# Binder design against an archaeal ADP-dependent (S)-NAD(P)H-hydrate dehydratase

Target sequence: MARKTLTTALVKKFIPSRKSKSRKGENGIVLVVGGSYIYHGAPILSSIAALRSGTDLVYTSVPKINVASTRSVSPNLIVIPLVDQKLTRGAVNKLLGALPRKLDSATIGMGLAIQEKNALLHLVKSLLDRDVRLSLDASALIPEVLPLLANKNVVVTPHAGEFKRLFGQVPSNSKNERIKLVEEKAKEFGITVLLKGSTDIISNGSTTYLYEKKIPAMTVGGTGDVLSGLVAGLLSKNRKPLESAAAAAFINGLAGKVVQKKLGLHMTSMDLLPEISTVMKPFDKIM

Starting minibinder: MIRSFNGGRYYFVEAKSSIDKKKLYKYFLKKMREKGFKDSDFDKPFFFQDDDDSKSYLFVRRRKR

Computed backbone of the complex, before any changes:
């Protein structure tokens, strides 16, 4: 098991070059599925983070009740309504029919209320069958989904409570044991696991990346939603889930450091969004 | 075929969609009895059917003690 601390030099290898003559849509098309009456902002944060990661197009799918508020935030979001407030199989069928023919990656779960577990499984399976790379977060992190994810190009981004819900085990307070547990679960299912915490642990069961953030200001709500968008944005351009997840964690932390320097302990997760561009610019490579 | 995950805490069965849900669960329970389990060792099953009706899936969690 290889364990490495993330560095700028490593992350540069994870962010692909852009072709000087690439066409619209060639640098990532991302789907974001999330939101509920109360947690309307989560998919907005993810969607804007995905755009700021250098993604060409982002489709944002939210319950119909949230469509107007989502559209009002940015003209750069392409909004597809979910017909029900909570995710249902019927809403998933209509979403699948409205998707663009080309779709590179998706992130599912931030702020999402799920009425029917089988609606989530239907969405996940349908996207994987289309060779869409997935990031699952929040309410999408249920154990019933794991067999569908096995050995697929998938990232799961649990915090400690979600890790327990998904895998049935509480992450240890011992850093070494915590890392071992993440590695074991990633290997068991053949997926990439990003366990969020003061040290982010990113593993596919063979290689593990570690990132100690040391950013007290980032305890605010929504930083996980920003991370989910970054994961999906990078997945749309890099087919390797481990590299994409590791780069996303690193970029999220770099943005957080910039914001903390500027605003101290008084940031919101919205403040991270423009700084993604700031911290990613030095990684740009044009071929 | 019955696959176990998470140290035997849950089980997954994939089958053709033509197989009745009740038959699939009975098959699961029969195979688990052969391995020494009791039916009461398992929580309520969860069923999922593919979008094109080609496959059915059974997910069963082992009851906590």
């Amino acid at each position: 098991m290889a364990r490495k601390t993330l560095t700028t030099a490593l992350v540069k290898k994870f962010i692909p070059s852009r072709k000087s003559k690439s066409r619209k849509g060639e640098n990532g098309i991302v789907l974001v599925v999330g939101g509920s009456y109360i947690y309307h902002g989560a998919p907005i944060l993810s969607s804007i983070a995905a755009l700021r990661s250098g993604t060409d197009l982002v489709y944002t799918s939210v319950p119909k009740i949230n469509v107007a508020s989502t559209r009002s935030v940015s003209p750069n979001l392409i909004v597809i309504p979910l017909v029900d407030q909570k995710l249902t199989r019927g809403a998933v069928n209509k979403l699948l029919g409205a998707l663009p023919r080309k779709l590179d990656s998706a992130t599912i779960g931030m702020g999402l209320a799920i009425q029917e577990k089988n609606a989530l499984l239907h969405l996940v399976k349908s996207l994987l069958d289309r060779d869409v790379r997935l990031s699952l977060d929040a309410s999408a992190l249920i154990p019933e989904v794991l067999p569908l994810l096995a050995n697929k190009n998938v990232v799961v981004t649990p915090h400690a409570g979600e890790f327990k819900r998904l895998f049935g085990q509480v992450p240890s307070n011992s850093k070494n044991e915590r890392i071992k547990l993440v590695e074991e679960k990633a290997k068991e299912f053949g997926i990439t696991v990003l366990l969020k915490g003061s040290t982010d642990i990113i593993s596919n069961g063979s290689t593990t990346y570690l990132y100690e953030k040391k950013i007290p200001a980032m305890t605010v709500g929504g930083t996980g939603d920003v991370l989910s968008g970054l994961v999906a944005g990078l997945l749309s351009k890099n087919r390797k889930p481990l590299e994409s997840a590791a780069a996303a964690a690193f970029i999220n932390g770099l943005a957080g450091k910039v914001v903390q320097k500027k605003l101290g302990l008084h940031m919101t997760s919205m403040d991270l969004l423009p700084e993604i561009s700031t911290v990613m610019k030095p990684f740009d490579k044009i071929m | 075929m019955i696959r176990s995950f998470n140290g035997g805490r849950y089980y997954f069965v994939e089958a053709k969609s033509s197989i009745d849900k009740k038959k699939l669960y009975k098959y699961f329970l029969k195979k688990m009895r052969e391995k020494g389990f009791k039916d009461s060792d398992f929580d309520k099953p969860f069923f999922f059917q593919d979008d094109d009706d080609s496959k059915s899936y059974l997910f069963v969690r082992r009851r906590k003690r």

All structures and binding outcomes here are computed predictions, and none comes from an assay.

## The binder's sheet and the target's helices

Round 1 made F12Y and F48W in the starting design, the initial reference. Phe12, on the binder's second strand, had rested on target Pro147, and Phe48, on the third, on target Asn118, Leu121 and His122. The variant's predicted interaction kept about the strength of the reference, which stayed in place. Tyr12 still met Pro147, while Trp48 traded His122 for target Lys125 and Leu148, suggesting room for larger rings without a net benefit.

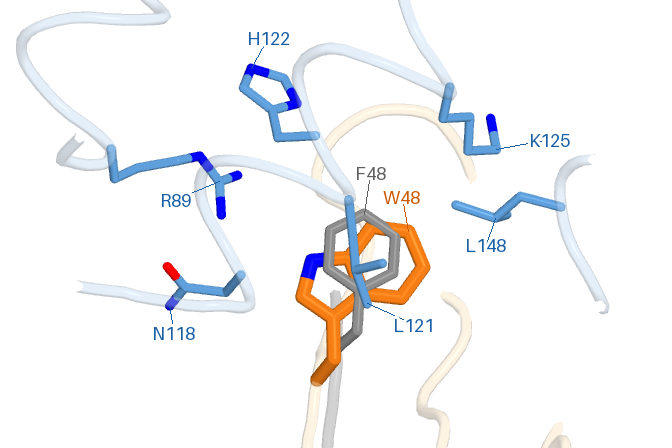
F48W beside target Asn118, Leu121, His122, Lys125 and Leu148, with the old side chain gray, the new one orange and target residues blue. These views use one predicted model apiece and draw its polar contacts as dashes; the text counts only contacts that most of the models share.

Round 2 paired F5L with F46P. Phe5, on the first strand, had touched target Pro147 and Phe189, and Phe46, on the third, target Lys117, Asn118, Leu121 and Glu144. Affinity was estimated to be far lower than that of the reference, and no reliable binding pose emerged. Proline lacks a backbone NH and may have distorted the strand, though Leu5 could also have contributed.

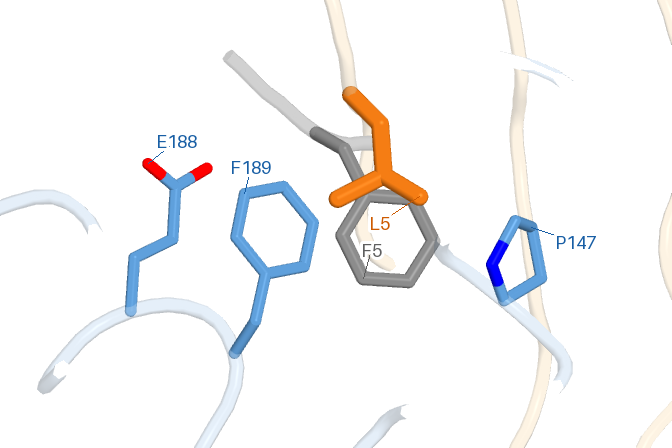
F5L near target Pro147, Glu188 and Phe189.

Round 3 introduced N6S and F46Y. Asn6, in a binder loop, had hydrogen-bonded to target Phe167, Lys185 and Glu188, while Phe46 lay across the patch around target Leu121. Per the model, binding moved downward relative to the reference. Ser6 bonded only to Glu188, and Tyr46 gained a hydrogen bond to the target's Asn118 backbone but lost Glu144. Serine's shorter reach or tyrosine's added hydroxyl may have been the cost.

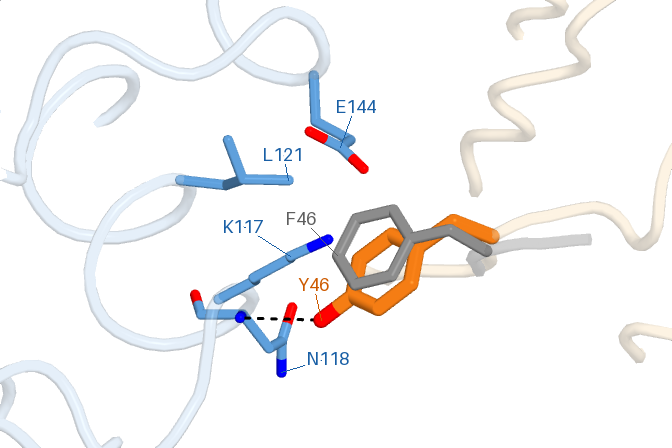
F46Y among target Lys117, Asn118, Leu121 and Glu144.

Round 4 combined N6F, at the same hydrogen-bonding loop residue, with F59D on the fourth strand, where Phe59 had covered target Pro143 and Glu144. Engineered into the reference, these mutations greatly loosened predicted binding and left the pose uncertain. A phenyl ring cannot replace asparagine's side-chain hydrogen bonds, and Asp59 would put a negative charge near Glu144. Either could explain the loss.

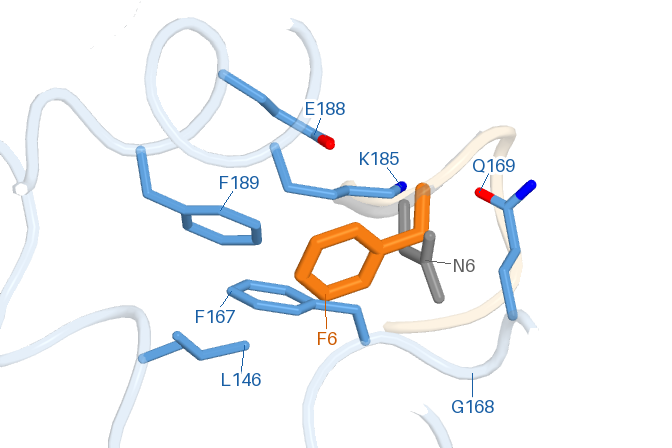
N6F laid onto the reference's pose, near target Phe167, Lys185, Glu188 and Phe189.

Round 5 tried Y10K with F48W. Tyr10, on the second strand, had leaned on target Pro143, and Phe48 on the target helix carrying Leu121. Under this variant, the modelled interaction was strongly disfavoured, with no dependable pose. Since Trp48 had been tolerated in round 1, Lys10 was the likelier cause, perhaps because a flexible, charged chain covers proline poorly.

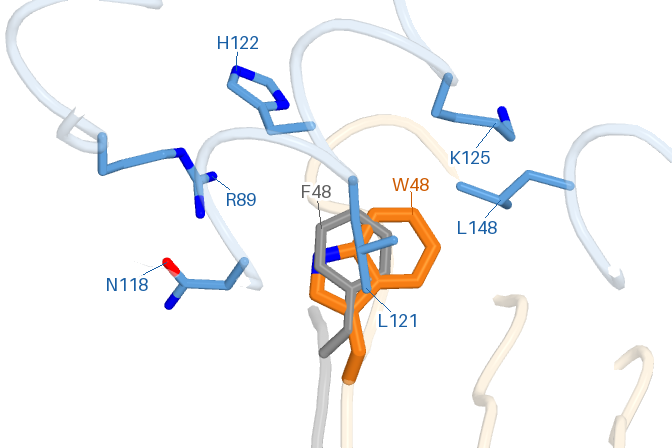
F48W near target Asn118, Leu121, His122 and Lys125.

## The edges near target Phe189 and Lys125

Round 6 made F5I and D50S. Phe5 had contacted target Pro147 and Phe189, while Asp50, on the third strand, formed a salt bridge with target Lys125 despite the like charge of target Asp129 nearby. Following these mutations, the binder was predicted to bind far more weakly and could not be placed with confidence. Losing the salt bridge may have mattered, as may isoleucine's shorter, branched shape.

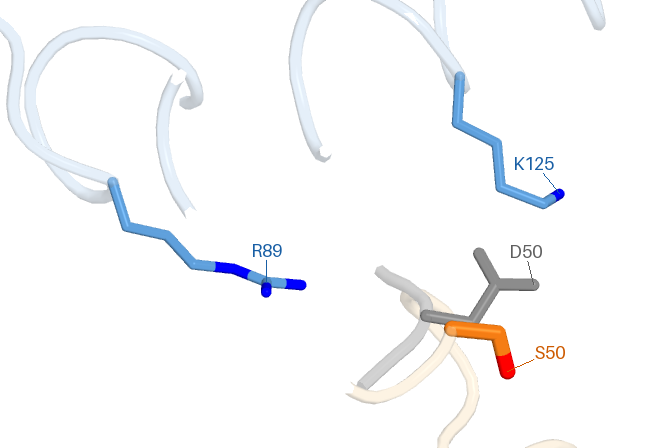
D50S laid onto the reference's pose, near target Arg89 and Lys125.

Round 7 brought F5R and F48Y, replacing the rings against target Pro147 and Phe189 and against target Asn118, Leu121 and His122. The predicted interaction gained strength, and this variant became the reference. Arg5 lay along target Glu188 and Phe189, and Tyr48 kept the old contacts while adding target Lys125. Binder Phe47 also gained a backbone hydrogen bond to Asn118. Arginine's long chain and tyrosine's polar tip plausibly suited these partly charged edges, but their contributions were not separated.

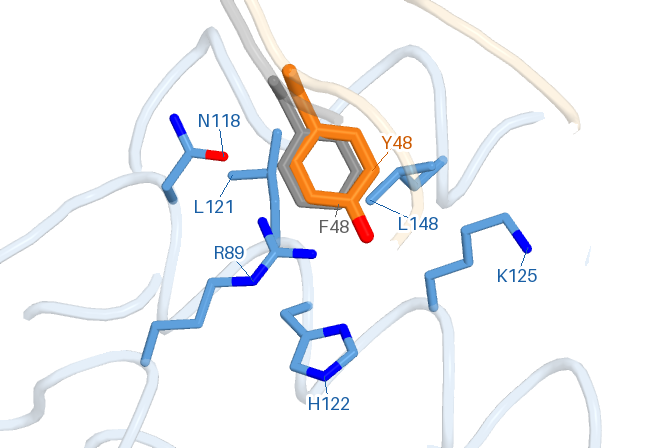
F48Y against target Asn118, Leu121, His122 and Lys125.

Round 8 made R5Y and M32L. Arg5 had touched target Glu188 and Phe189, whereas Met32, in the binder's helix, had no lasting contact with the target. Affinity was estimated to be higher than that of the reference, so both mutations were carried forward. Tyr5 spread over target Pro143, Leu146, Pro147 and Phe189 and hydrogen-bonded to the Pro143 backbone. Binder Asn6 shifted its bonding toward the target's Leu166 backbone. Better coverage of this nonpolar patch was the likely reason, although Leu32, still making no steady contact, could have helped indirectly.

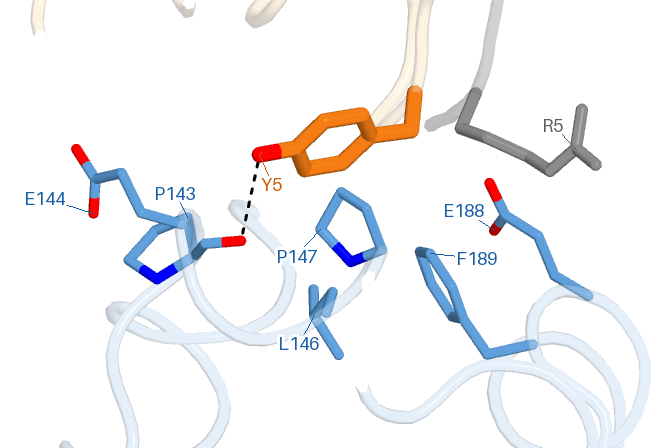
R5Y against target Pro143, Leu146, Pro147 and Phe189.

## Around target Leu121, Glu144 and Pro147

Round 9 joined F46N with Y57K. Phe46 had covered target Lys117, Asn118, Leu121 and Glu144, and Tyr57, on the fourth strand, target Leu148. Per the model, binding moved sharply downward, and no trustworthy pose remained. Replacing both rings with polar side chains probably left the target's leucines poorly covered.

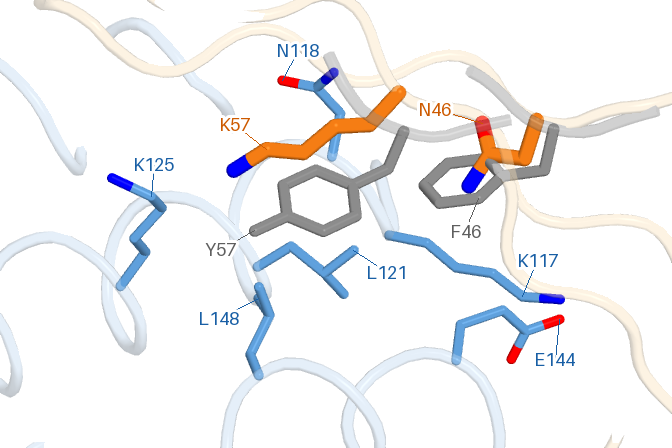
F46N and Y57K laid onto the reference's pose, near target Asn118, Leu121, Lys125, Glu144 and Leu148.

Round 10 tested F46L, at that same patch, with Q49R. Gln49 had hydrogen-bonded through its backbone to target Arg89. Engineered into the reference, the pair tightened predicted binding and was kept. Leu46 touched only target Lys117 and Glu144, and Arg49 preserved the backbone bond. These contacts did not explain the gain, but position 46 evidently did not need a ring.

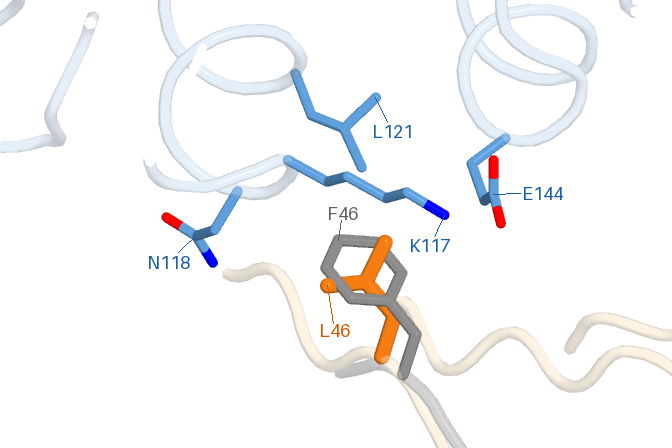
F46L beside target Lys117, Asn118, Leu121 and Glu144.

Round 11 made Y5H and D50A. Tyr5 had spanned the target patch from Pro143 to Phe189, and Asp50 had paired with target Lys125. Under this variant, the predicted interaction was heavily disfavoured and its geometry unresolved. Histidine's smaller, more polar ring may have fitted poorly, and alanine could not form the salt bridge. As in round 6, changing both positions left the cause ambiguous.

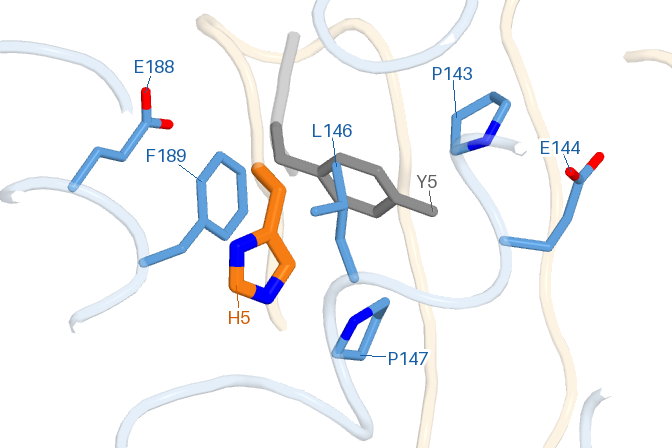
Y5H near target Pro143, Leu146, Pro147 and Phe189.

Round 12 combined L46E and F59L. Leu46 had met target Lys117 and Glu144, and Phe59 by then lay against target Leu121, Glu144 and Pro147. Following these mutations, the binder was expected to bind much more weakly, without a credible pose. Glu46 may have been repelled by Glu144 despite the nearby lysine, and Leu59 may have been too small to bridge the ring's partners.

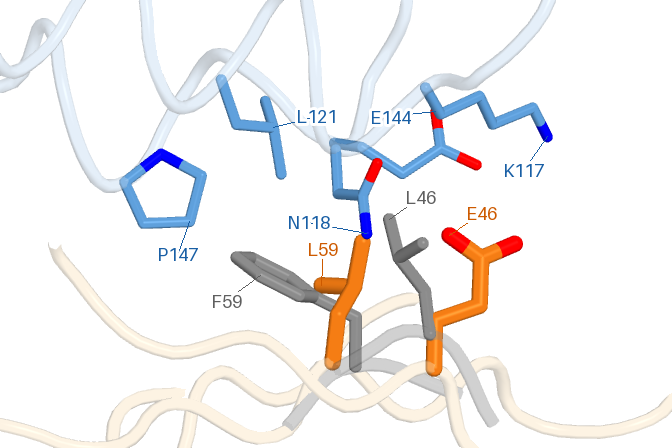
L46E and F59L near target Lys117, Leu121, Glu144 and Pro147.

## The target's Pro143 and Pro147 patch

Round 13 introduced F12V and D53A. Phe12 had rested on target Pro147, while Asp53, in a loop, had no persistent target partner. The predicted interaction gained strength, making this variant the reference. Val12 retained Pro147, and Ala53 only grazed target Lys125 and Asp129, while binder Asp51 lost a salt bridge to target Arg89. Valine's preference for strands or the removal of a negative charge near Asp129 might have helped, though the contacts left this unclear.

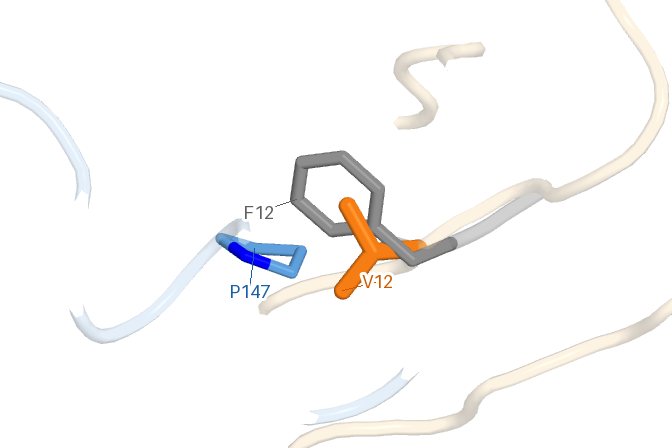
F12V against target Pro147.

Round 14 paired Y10I with F47S. Tyr10 had lain on target Pro143, and Phe47, on the third strand, had only brushed target Asn118. Affinity was estimated to be far lower than that of the reference, and the model found no convincing pose. As in round 5, losing the Tyr10 ring was a plausible cause, but Ser47 might also have destabilized the binder's own fold.

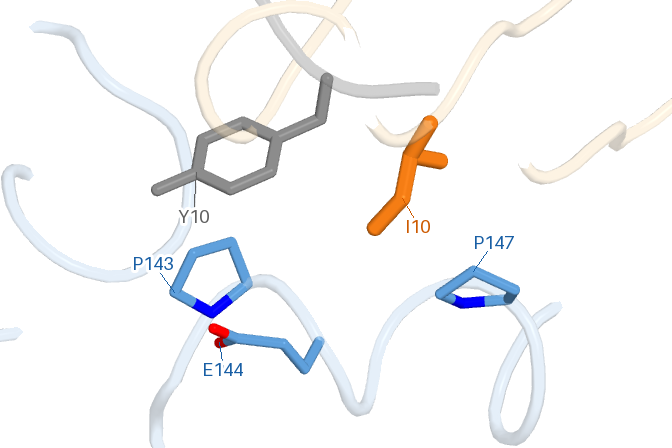
Y10I near target Pro143, Glu144 and Pro147.

Round 15 made Y5F and V12F. Tyr5 had covered the nonpolar patch and bonded to the target's Pro143 backbone, and Val12 had touched target Pro147. Per the model, binding moved neither clearly up nor down, so the reference stood. Phe5 kept the nonpolar contacts without the hydrogen bond, and Phe12 still met Pro147. Unless the effects cancelled, neither the hydroxyl at position 5 nor the size of residue 12 mattered much.

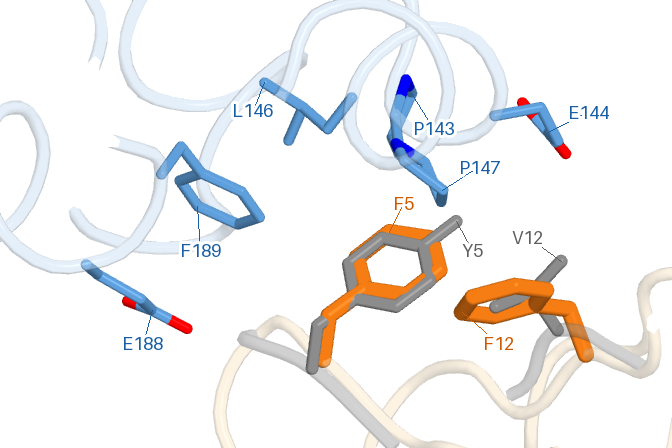
Y5F and V12F near target Pro143, Leu146, Pro147 and Phe189.

## The complex as a whole

The best design was the round 13 variant, carrying F5Y, F12V, M32L, F46L, F48Y, Q49R and D53A. It had a confidently modelled interface and was predicted to bind far better than the start.

Final sequence: MIRSYNGGRYYVVEAKSSIDKKKLYKYFLKKLREKGFKDSDFDKPLFYRDDDASKSYLFVRRRKR

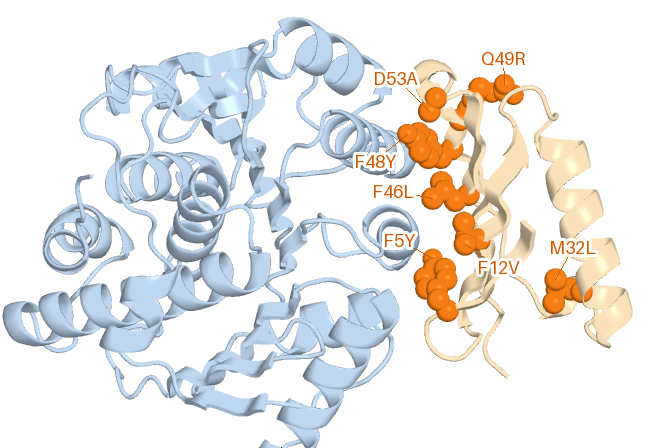
The final complex, with the target pale blue, the binder pale orange and side chains that differ from the start as orange spheres.

## What the target wants from a binder

The predictions favoured a largely nonpolar sheet face over target Leu121, Pro143, Leu146, Pro147, Leu148 and Phe189. On the binder, that meant tyrosine or phenylalanine at position 5, retained rings at Tyr10, Tyr57 and Phe59, leucine at 46 and tyrosine at 48. Position 12 accepted valine or an aromatic ring. At the edges, the favoured designs kept Asn6 for hydrogen bonding to the target backbone, Asp50 for target Lys125, and the backbone bond from position 49 to target Arg89.

The predictions argued against acidic residues at binder positions 46 and 59 near target Glu144, proline or asparagine at 46, lysine at 10 or 57, and leucine, isoleucine or histidine at 5. Every round changed a pair of residues, so each single-position preference remains an inference.